Scientist: The target is phage baseplate assembly protein V from Nannocystis, with this sequence: MHDDPTSRDMLELLRNRYFGKYRGLVAASTPDPTLRGRVQVQVPAVLGTATVWAMPCVPYAGKDVGLHMLPPAGAGVWVEFEAGDPSYPIWSGCYWAQGDIDPADAVPSVKFIRTDRVSLRIDDLKGELVIDTGASKITINALSIKLDSIEVKASAKTRNISVDPARVSINDGTQEIF

The starting design is a 65-residue minibinder: DDEEEKLLVEYAKEFAKELEASSESLSEEEREINKRFLRNLGDMGEDSDDPEFQKYYEQIEKLLQ

The two are predicted to dock like this:
Amino acid sequence: MHDDPTSRDMLELLRNRYFGKYRGLVAASTPDPTLRGRVQVQVPAVLGTATVWAMPCVPYAGKDVGLHMLPPAGAGVWVEFEAGDPSYPIWSGCYWAQGDIDPADAVPSVKFIRTDRVSLRIDDLKGELVIDTGASKITINALSIKLDSIEVKASAKTRNISVDPARVSINDGTQEIF
Amino acid sequence: DDEEEKLLVEYAKEFAKELEASSESLSEEEREINKRFLRNLGDMGEDSDDPEFQKYYEQIEKLLQ
């Protein structure tokens, strides 16, 4: 029973299949030249140091629609392989390493969407939503809706109300309060 | 699995080699990216007792201080 080509072919196929999720790393921030949300990944336990393009698995995608949020270089990603074939990797989610999340935010009562410079944060204990870009902030809670920025402006076509360091203004200075 | 662990050790070795060549010229941003790689590598090797993995992990850690 030593050289059964059919048995050998089947065993070889099973040996080279990788099912389930594997821990990967985003290898670079290089934009996907095919513009399909692929990410360059390394999968040390499967591919060693090789860098490969992994197709995205996102909860919503289609023509001109979808969730487009590519993980940055060094981020942890979950990698699967289509039908177990290591030639066809998929990044299907992300994970945080120890220390990646600020302890104040790593609690069940807090939910957030955060990029390098912008955050949306929900605190269920305070009943509060904050959208923050650094210099501009929207805070919503049970007591108020606050808009804090160098300028706050509300416009409808040719009409506006604005607040800036110089004044409160209606229609670009038609009425002003200092 | 022995094969998976061999690949993980080889990854750590290559990471250490690349850093040894470049660590003095890293920008602060590049250093933070490499620290992120190290944290995730540590999570991947959390259950490894392989002395070579620990050796390279510690070497990388020292180079990124």

Colleague: Every structure and outcome here is a computed prediction, not a measurement.

Scientist: The first trial changes the binder's phenylalanine 37 to lysine. In helix 2, its ring rests on the target's Leu25, Val26, Ala27 and Gly74. Is that favourable or unfavourable for binding?

Colleague: Favourable, by prediction, so this becomes the running best. Lys37 touches only the target's Gly74, and that smaller footprint doesn't explain the gain. A long, flexible chain with a charged tip may suit this spot better than a rigid ring.

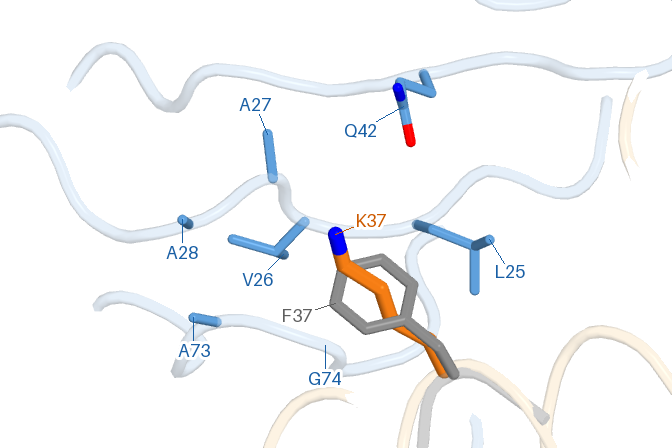
Phenylalanine 37 to lysine, with the old side chain gray, the new one orange and target residues, including Leu25, Ala27 and Gly74, blue. Only one of the repeated predictions is pictured each time, with dashes for its possible hydrogen bonds; some don't hold up in repeat predictions, and the text doesn't count them.

Scientist: Next door, Arg36 lies against the target's Gly74 and Ala75 and hydrogen-bonds to its Ala73 backbone. Does arginine 36 to asparagine weaken or strengthen binding?

Colleague: It weakens predicted binding, so Arg36 stays. Asn36 keeps only the Gly74 contact, probably because it is too short to reach the others. The binder's Lys37 gains packing and a backbone hydrogen bond with the target's Ala27, which apparently doesn't compensate.

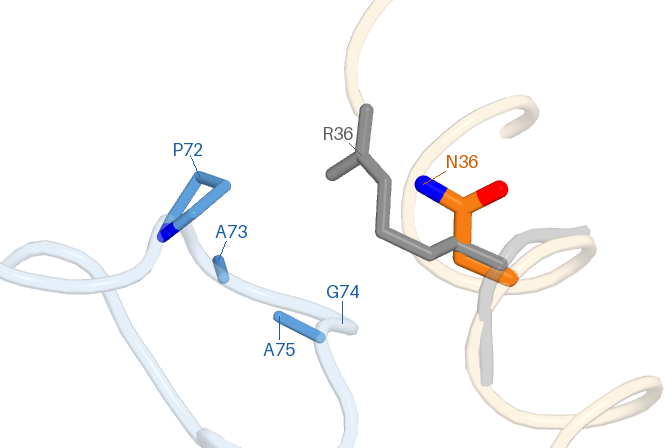
Arginine 36 to asparagine, beside the target's Ala73, Gly74 and Ala75.

Scientist: Asn40, also in helix 2, touches the target's Leu25 and Tyr95 and hydrogen-bonds to its Gly74 backbone. Does asparagine 40 to lysine help, hurt or make no difference?

Colleague: It helps in the model and joins the running best. Lys40 keeps those interactions, adds the target's Ala75, Gly76 and Ala97, and forms a salt bridge with its Asp100. Lysine likely works twice over, packing with its carbon chain and pairing its charge with the acid. Elsewhere, the binder's Lys37 shifts from the target's Gly74 to Leu25 and Ala27, while the binder's Tyr11 leaves Leu25 and its Arg36 loses the backbone hydrogen bond.

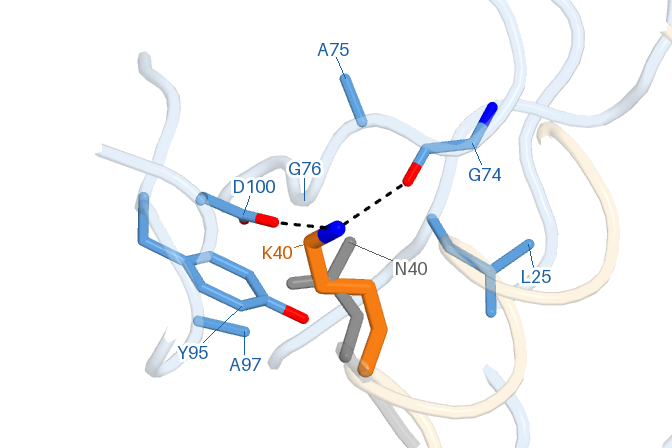
Asparagine 40 to lysine, among the target's Leu25, Gly74, Tyr95 and Asp100.

Scientist: Asp49 sits in a binder loop, without lasting target contact. Would aspartate 49 to lysine make binding worse or better?

Colleague: Neither, as predicted, and the running best is unchanged. Lys49 finds no steady partner either, which probably explains why reversing the charge matters so little.

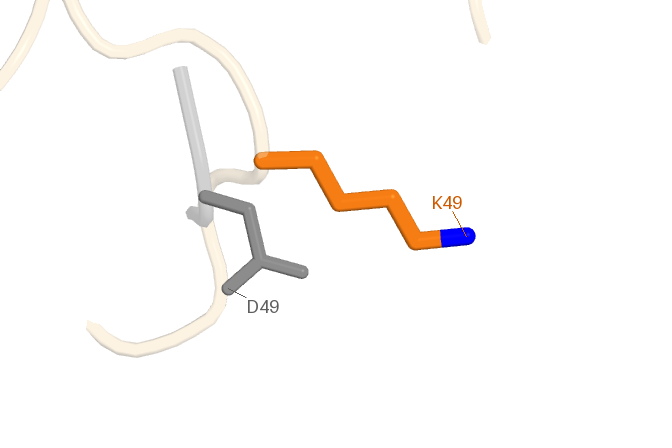
Aspartate 49 to lysine, with no target residue close enough to draw.

Scientist: In helix 1, Glu4 leans on the target's Ala45. Is glutamate 4 to leucine likely to hurt the interaction?

Colleague: Yes, the predicted loss is large, so Glu4 stays. Leu4 still meets Ala45, but the binder's Leu7 comes away from the target's Val46. That hardly accounts for so large a drop. Perhaps glutamate's charge also matters, since acidic residues often stabilize the beginning of a helix.

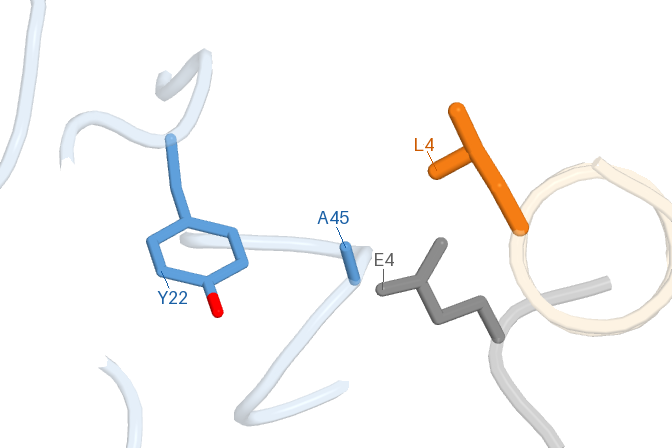
Glutamate 4 to leucine, near the target's Tyr22 and Ala45.

Scientist: Leu8 in helix 1 touches the target's Pro44, and Ile33 in helix 2 touches its Ala73. Could leucine 8 to histidine, together with isoleucine 33 to valine, give a tighter hold?

Colleague: No, the modelled hold is much looser, and neither edit is kept. His8 touches the target's Pro44 and Ala45, Val33 still reaches Ala73, and the binder's Leu7 again loses Val46. A more polar residue at 8 or a shorter one at 33 could disturb the fit, but their effects can't be separated.

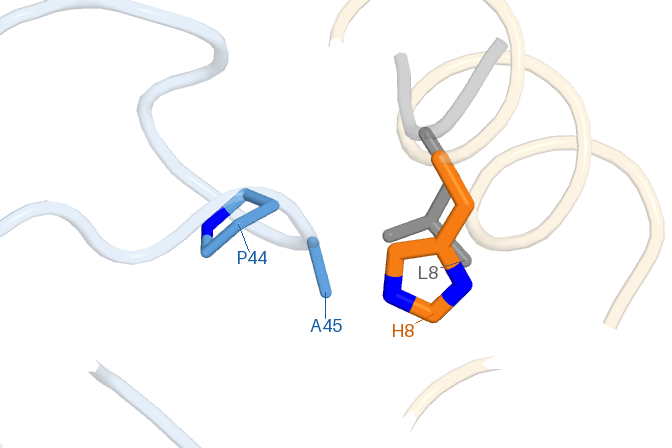
Leucine 8 to histidine, beside the target's Pro44 and Ala45.

Scientist: In helix 2, Arg36 now touches the target's Gly74, and Lys37 its Leu25 and Ala27. Is arginine 36 to tyrosine plus lysine 37 to phenylalanine favourable or unfavourable?

Colleague: Strongly unfavourable in the prediction, so both are dropped. The variant can't be placed reliably on the target, leaving no new contacts to interpret. Trading two flexible, positive side chains for rings may fit poorly, in line with the earlier trials at these positions.

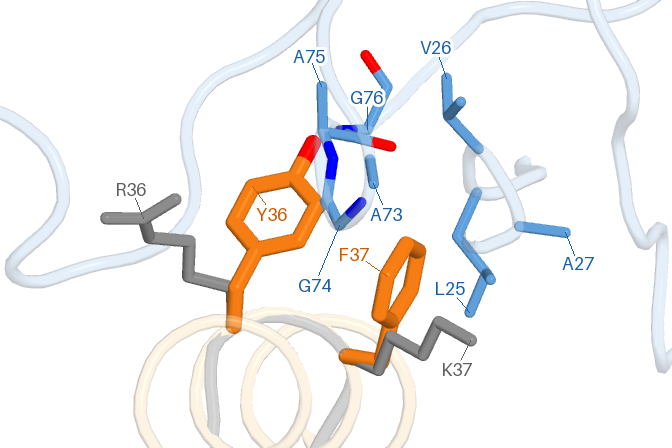
Arginine 36 to tyrosine and lysine 37 to phenylalanine, laid onto the earlier design's pose near the target's Leu25, Ala27 and Gly74.

Scientist: What about lysine 37 to threonine alone, at that same contact with the target's Leu25 and Ala27? Does binding weaken or strengthen?

Colleague: Predicted binding weakens greatly, and Lys37 stays. Again there is no trustworthy pose. Since both threonine and phenylalanine fare worse than lysine, I infer that removing the ring is not enough, and that reach or positive charge matters.

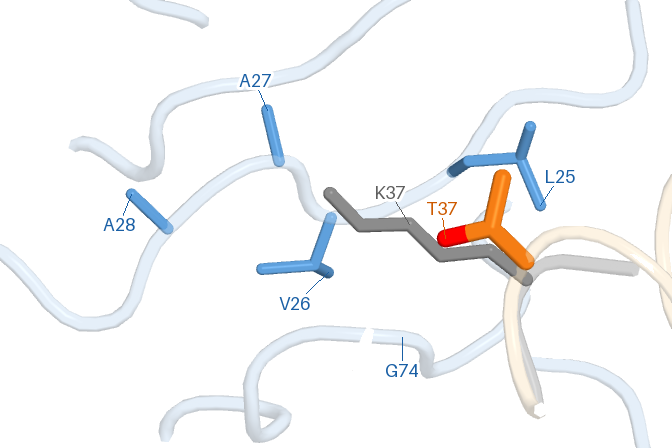
Lysine 37 to threonine, near the target's Leu25, Val26 and Ala27.

Scientist: Arg39 in helix 2 forms a salt bridge with the target's Asp100. How does arginine 39 to asparagine rate: helpful, harmful or neutral?

Colleague: Neutral in the model, so the running best keeps Arg39. Asn39 trades the bridge for a hydrogen bond to the target's Gln98 backbone. That may be an even exchange, particularly with the binder's Lys40 still paired with Asp100.

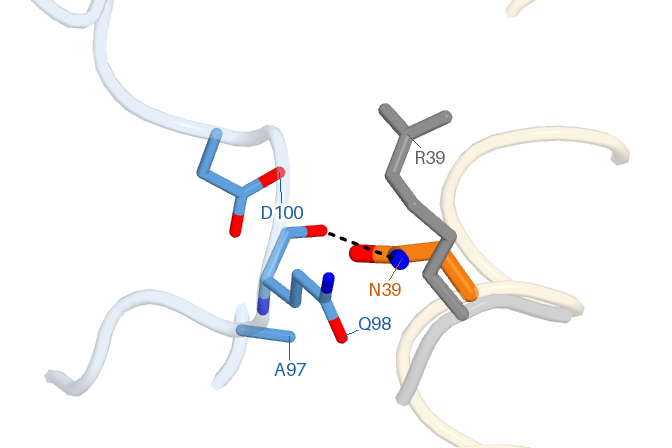
Arginine 39 to asparagine, beside the target's Ala97, Gln98 and Asp100.

Scientist: Leu7 in helix 1 contacts the target's Val46, and Asp43 in helix 2 its Ala97. Would leucine 7 to lysine with aspartate 43 to valine make binding worse or better?

Colleague: Better, as computed, and both enter the running best. Lys7 lies along the target's Ala45 and Val46 and hydrogen-bonds to the Val46 backbone. Val43 touches the target's Arg23, Tyr95 and Ala97, while the binder's Met44 gains contact with Leu25. Lysine plausibly adds a polar anchor while preserving packing, and valine may sit more comfortably than an acid against tyrosine and alanine. Neither edit can be credited alone.

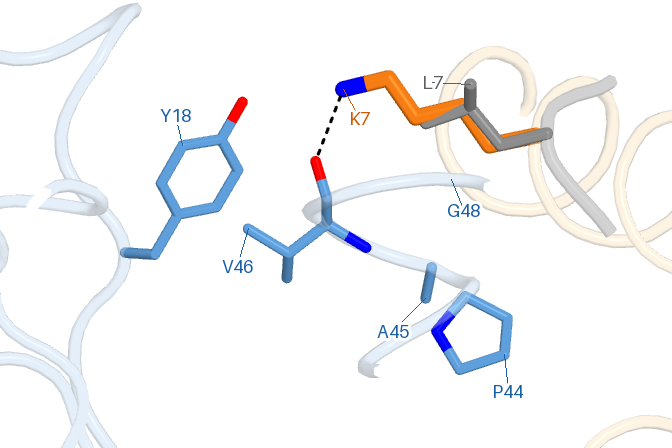
Leucine 7 to lysine, near the target's Pro44, Ala45 and Val46.

Scientist: The binder's Lys40 touches the target's Leu25, Ala75, Gly76, Tyr95 and Ala97, and bonds with its Gly74 backbone and Asp100. Is lysine 40 to arginine likely to hurt?

Colleague: Yes, it is predicted to hurt, so Lys40 stays. Arg40 preserves the hydrogen bond, the salt bridge and all the packing except that with Ala97. Positive charge alone seems insufficient, and arginine's broad, flat tip may fit less neatly than lysine's small one.

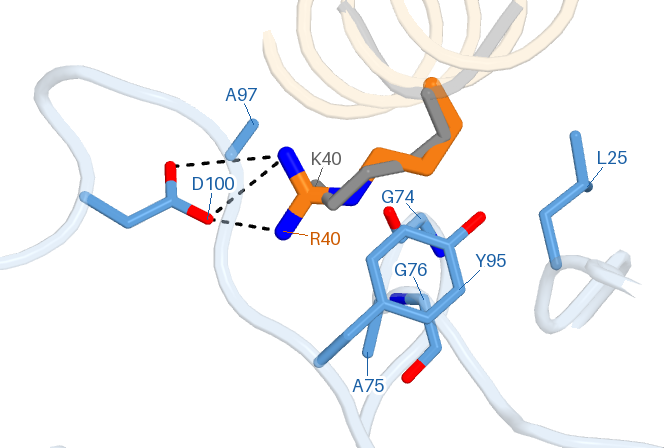
Lysine 40 to arginine, among the target's Gly74, Tyr95, Ala97 and Asp100.

Scientist: Leu19 in helix 1 has no persistent target contact. Could leucine 19 to alanine tighten the hold?

Colleague: No, the expected hold is far looser, and Leu19 is retained. No dependable pose emerges, so contacts offer no explanation. Leucine may brace the binder's own helices, with alanine too small to fill the space.

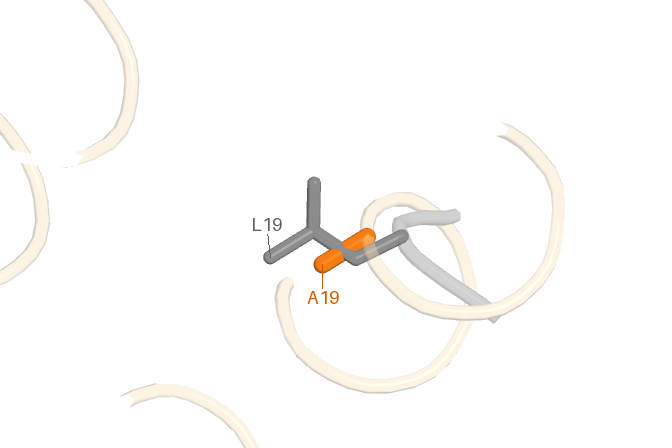
Leucine 19 to alanine, laid onto the earlier design's pose, with no target residue close enough to draw.

Scientist: Glu58, in helix 3, also lacks a steady target partner. Is glutamate 58 to aspartate favourable or unfavourable?

Colleague: Neither; the prediction looks neutral, and the edit isn't carried forward. Asp58 doesn't engage the target either, and a shorter side chain with the same charge presumably disturbs little.

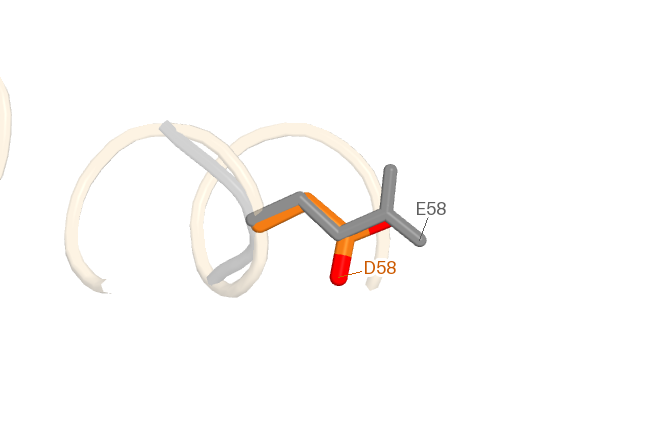
Glutamate 58 to aspartate, with no target residue in drawing range.

Scientist: In helix 1, Tyr11 touches the target's Gln42, Pro44 and Thr49 and hydrogen-bonds to Gln42. The binder's Glu14 also touches Thr49. Does tyrosine 11 to phenylalanine with glutamate 14 to glutamine weaken or strengthen binding?

Colleague: Predicted binding holds steady, so the running best stands. Phe11 loses the hydrogen bond and Thr49, keeps Gln42 and Pro44, and picks up the target's Leu25. Gln14 still meets Thr49. Both replacements roughly preserve shape, which may be what counts.

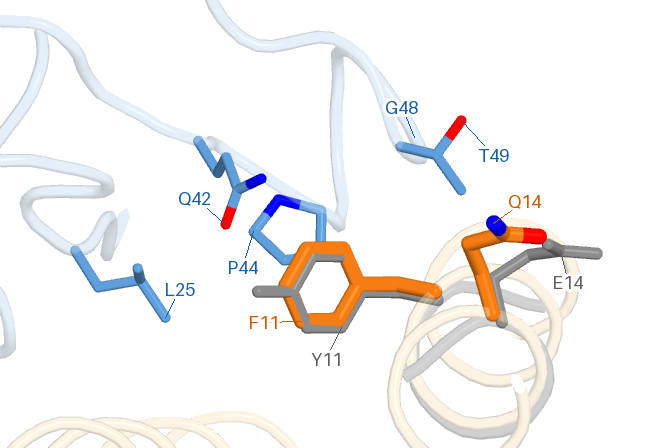
Tyrosine 11 to phenylalanine and glutamate 14 to glutamine, near the target's Leu25, Gln42, Pro44 and Thr49.

Scientist: And tyrosine 11 to phenylalanine by itself, removing the hydroxyl at that contact with the target's Gln42? Does it help, hurt or come out neutral?

Colleague: Neutral by prediction, and Tyr11 stays. Phe11 rests against the target's Leu25, Gln42, Pro44 and Thr49, while the binder's Lys7 loses its contact with Ala45. The hydrogen bond appears dispensable as long as the ring packs there.

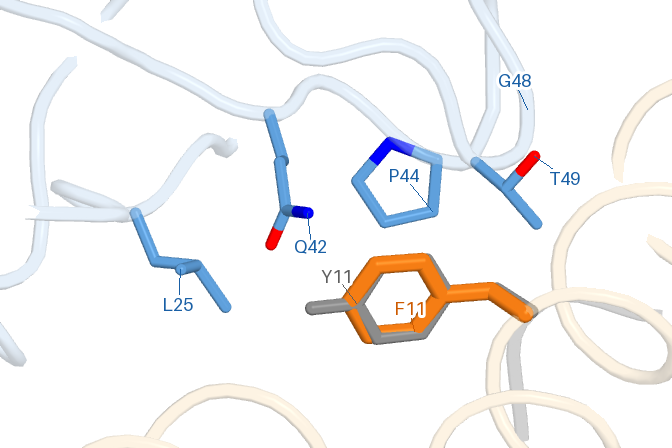
Tyrosine 11 to phenylalanine, beside the target's Leu25, Gln42, Pro44 and Thr49.

Scientist: Ser23 in the binder's helix 1 makes no regular target contact. Would serine 23 to lysine leave binding worse or better?

Colleague: Neither in the model, so the serine remains. Lys23 likewise has no stable target contact, and its added charge probably has nothing there to pair with.

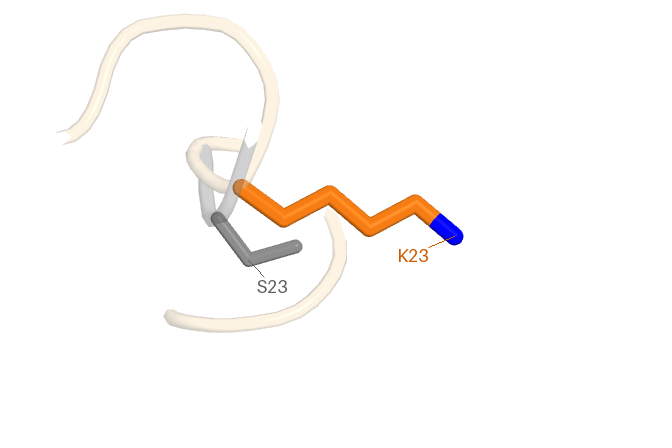
Serine 23 to lysine, with no target residue near enough to show.

Scientist: Back in helix 2, Ile33 sits against the target's Ala73. Could isoleucine 33 to glutamine give a tighter hold?

Colleague: No, a much looser one is predicted, and Ile33 stays. Gln33 makes no sustained target contact, and the binder's Lys37 loses both its packing and a backbone hydrogen bond with the target's Ala27. Isoleucine's nonpolar contact may seat this stretch of helix in a way that polar glutamine cannot.

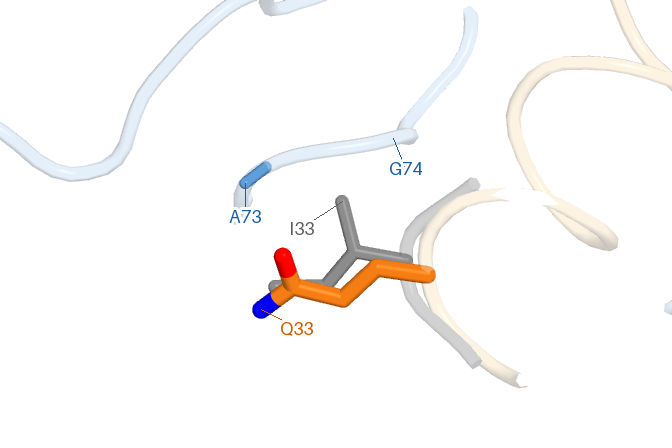
Isoleucine 33 to glutamine, near the target's Ala73 and Gly74.

Scientist: Which design is best overall?

Colleague: The one combining leucine 7 to lysine, phenylalanine 37 to lysine, asparagine 40 to lysine and aspartate 43 to valine. Its predicted binding is far better than the start's, and its interface is modelled with confidence. Its sequence is: DDEEEKKLVEYAKEFAKELEASSESLSEEEREINKRKLRKLGVMGEDSDDPEFQKYYEQIEKLLQ

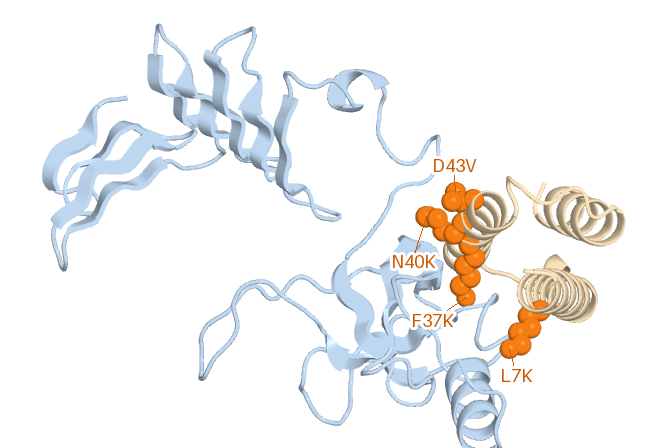
The final complex, with the target pale blue, the binder pale orange and the side chains that differ from the start as orange spheres.

Scientist: So what does this target want from a binder?

Colleague: The predictions favor two helices whose side chains combine nonpolar packing with hydrogen bonds to the target's backbone. On helix 2, lysine is preferred at 40, where it runs past the target's Leu25 and Tyr95 and bonds with Gly74 and Asp100, and at 37, where it reaches the Ala27 backbone. Arg36 is worth keeping beside them. Nonpolar residues flank this group: Ile33 on the target's Ala73, Val43 on its Arg23, Tyr95 and Ala97, and Met44 on its Arg23, Gly24, Leu25 and Pro44.

On helix 1, they favor glutamate at 4 and lysine at 7 against the target's Ala45 and Val46 loop, though Lys7 and Val43 are supported only as a pair. Either tyrosine or phenylalanine serves at 11. The binder tolerates the edits tried at 14, 23, 39, 49 and 58, without predicted gain.

The predictions argue against leucine at 4, glutamine at 33, asparagine at 36, threonine or phenylalanine at 37, and even arginine at 40, as well as His8 combined with Val33. They also argue against shrinking Leu19, which seems to matter without steadily touching the target.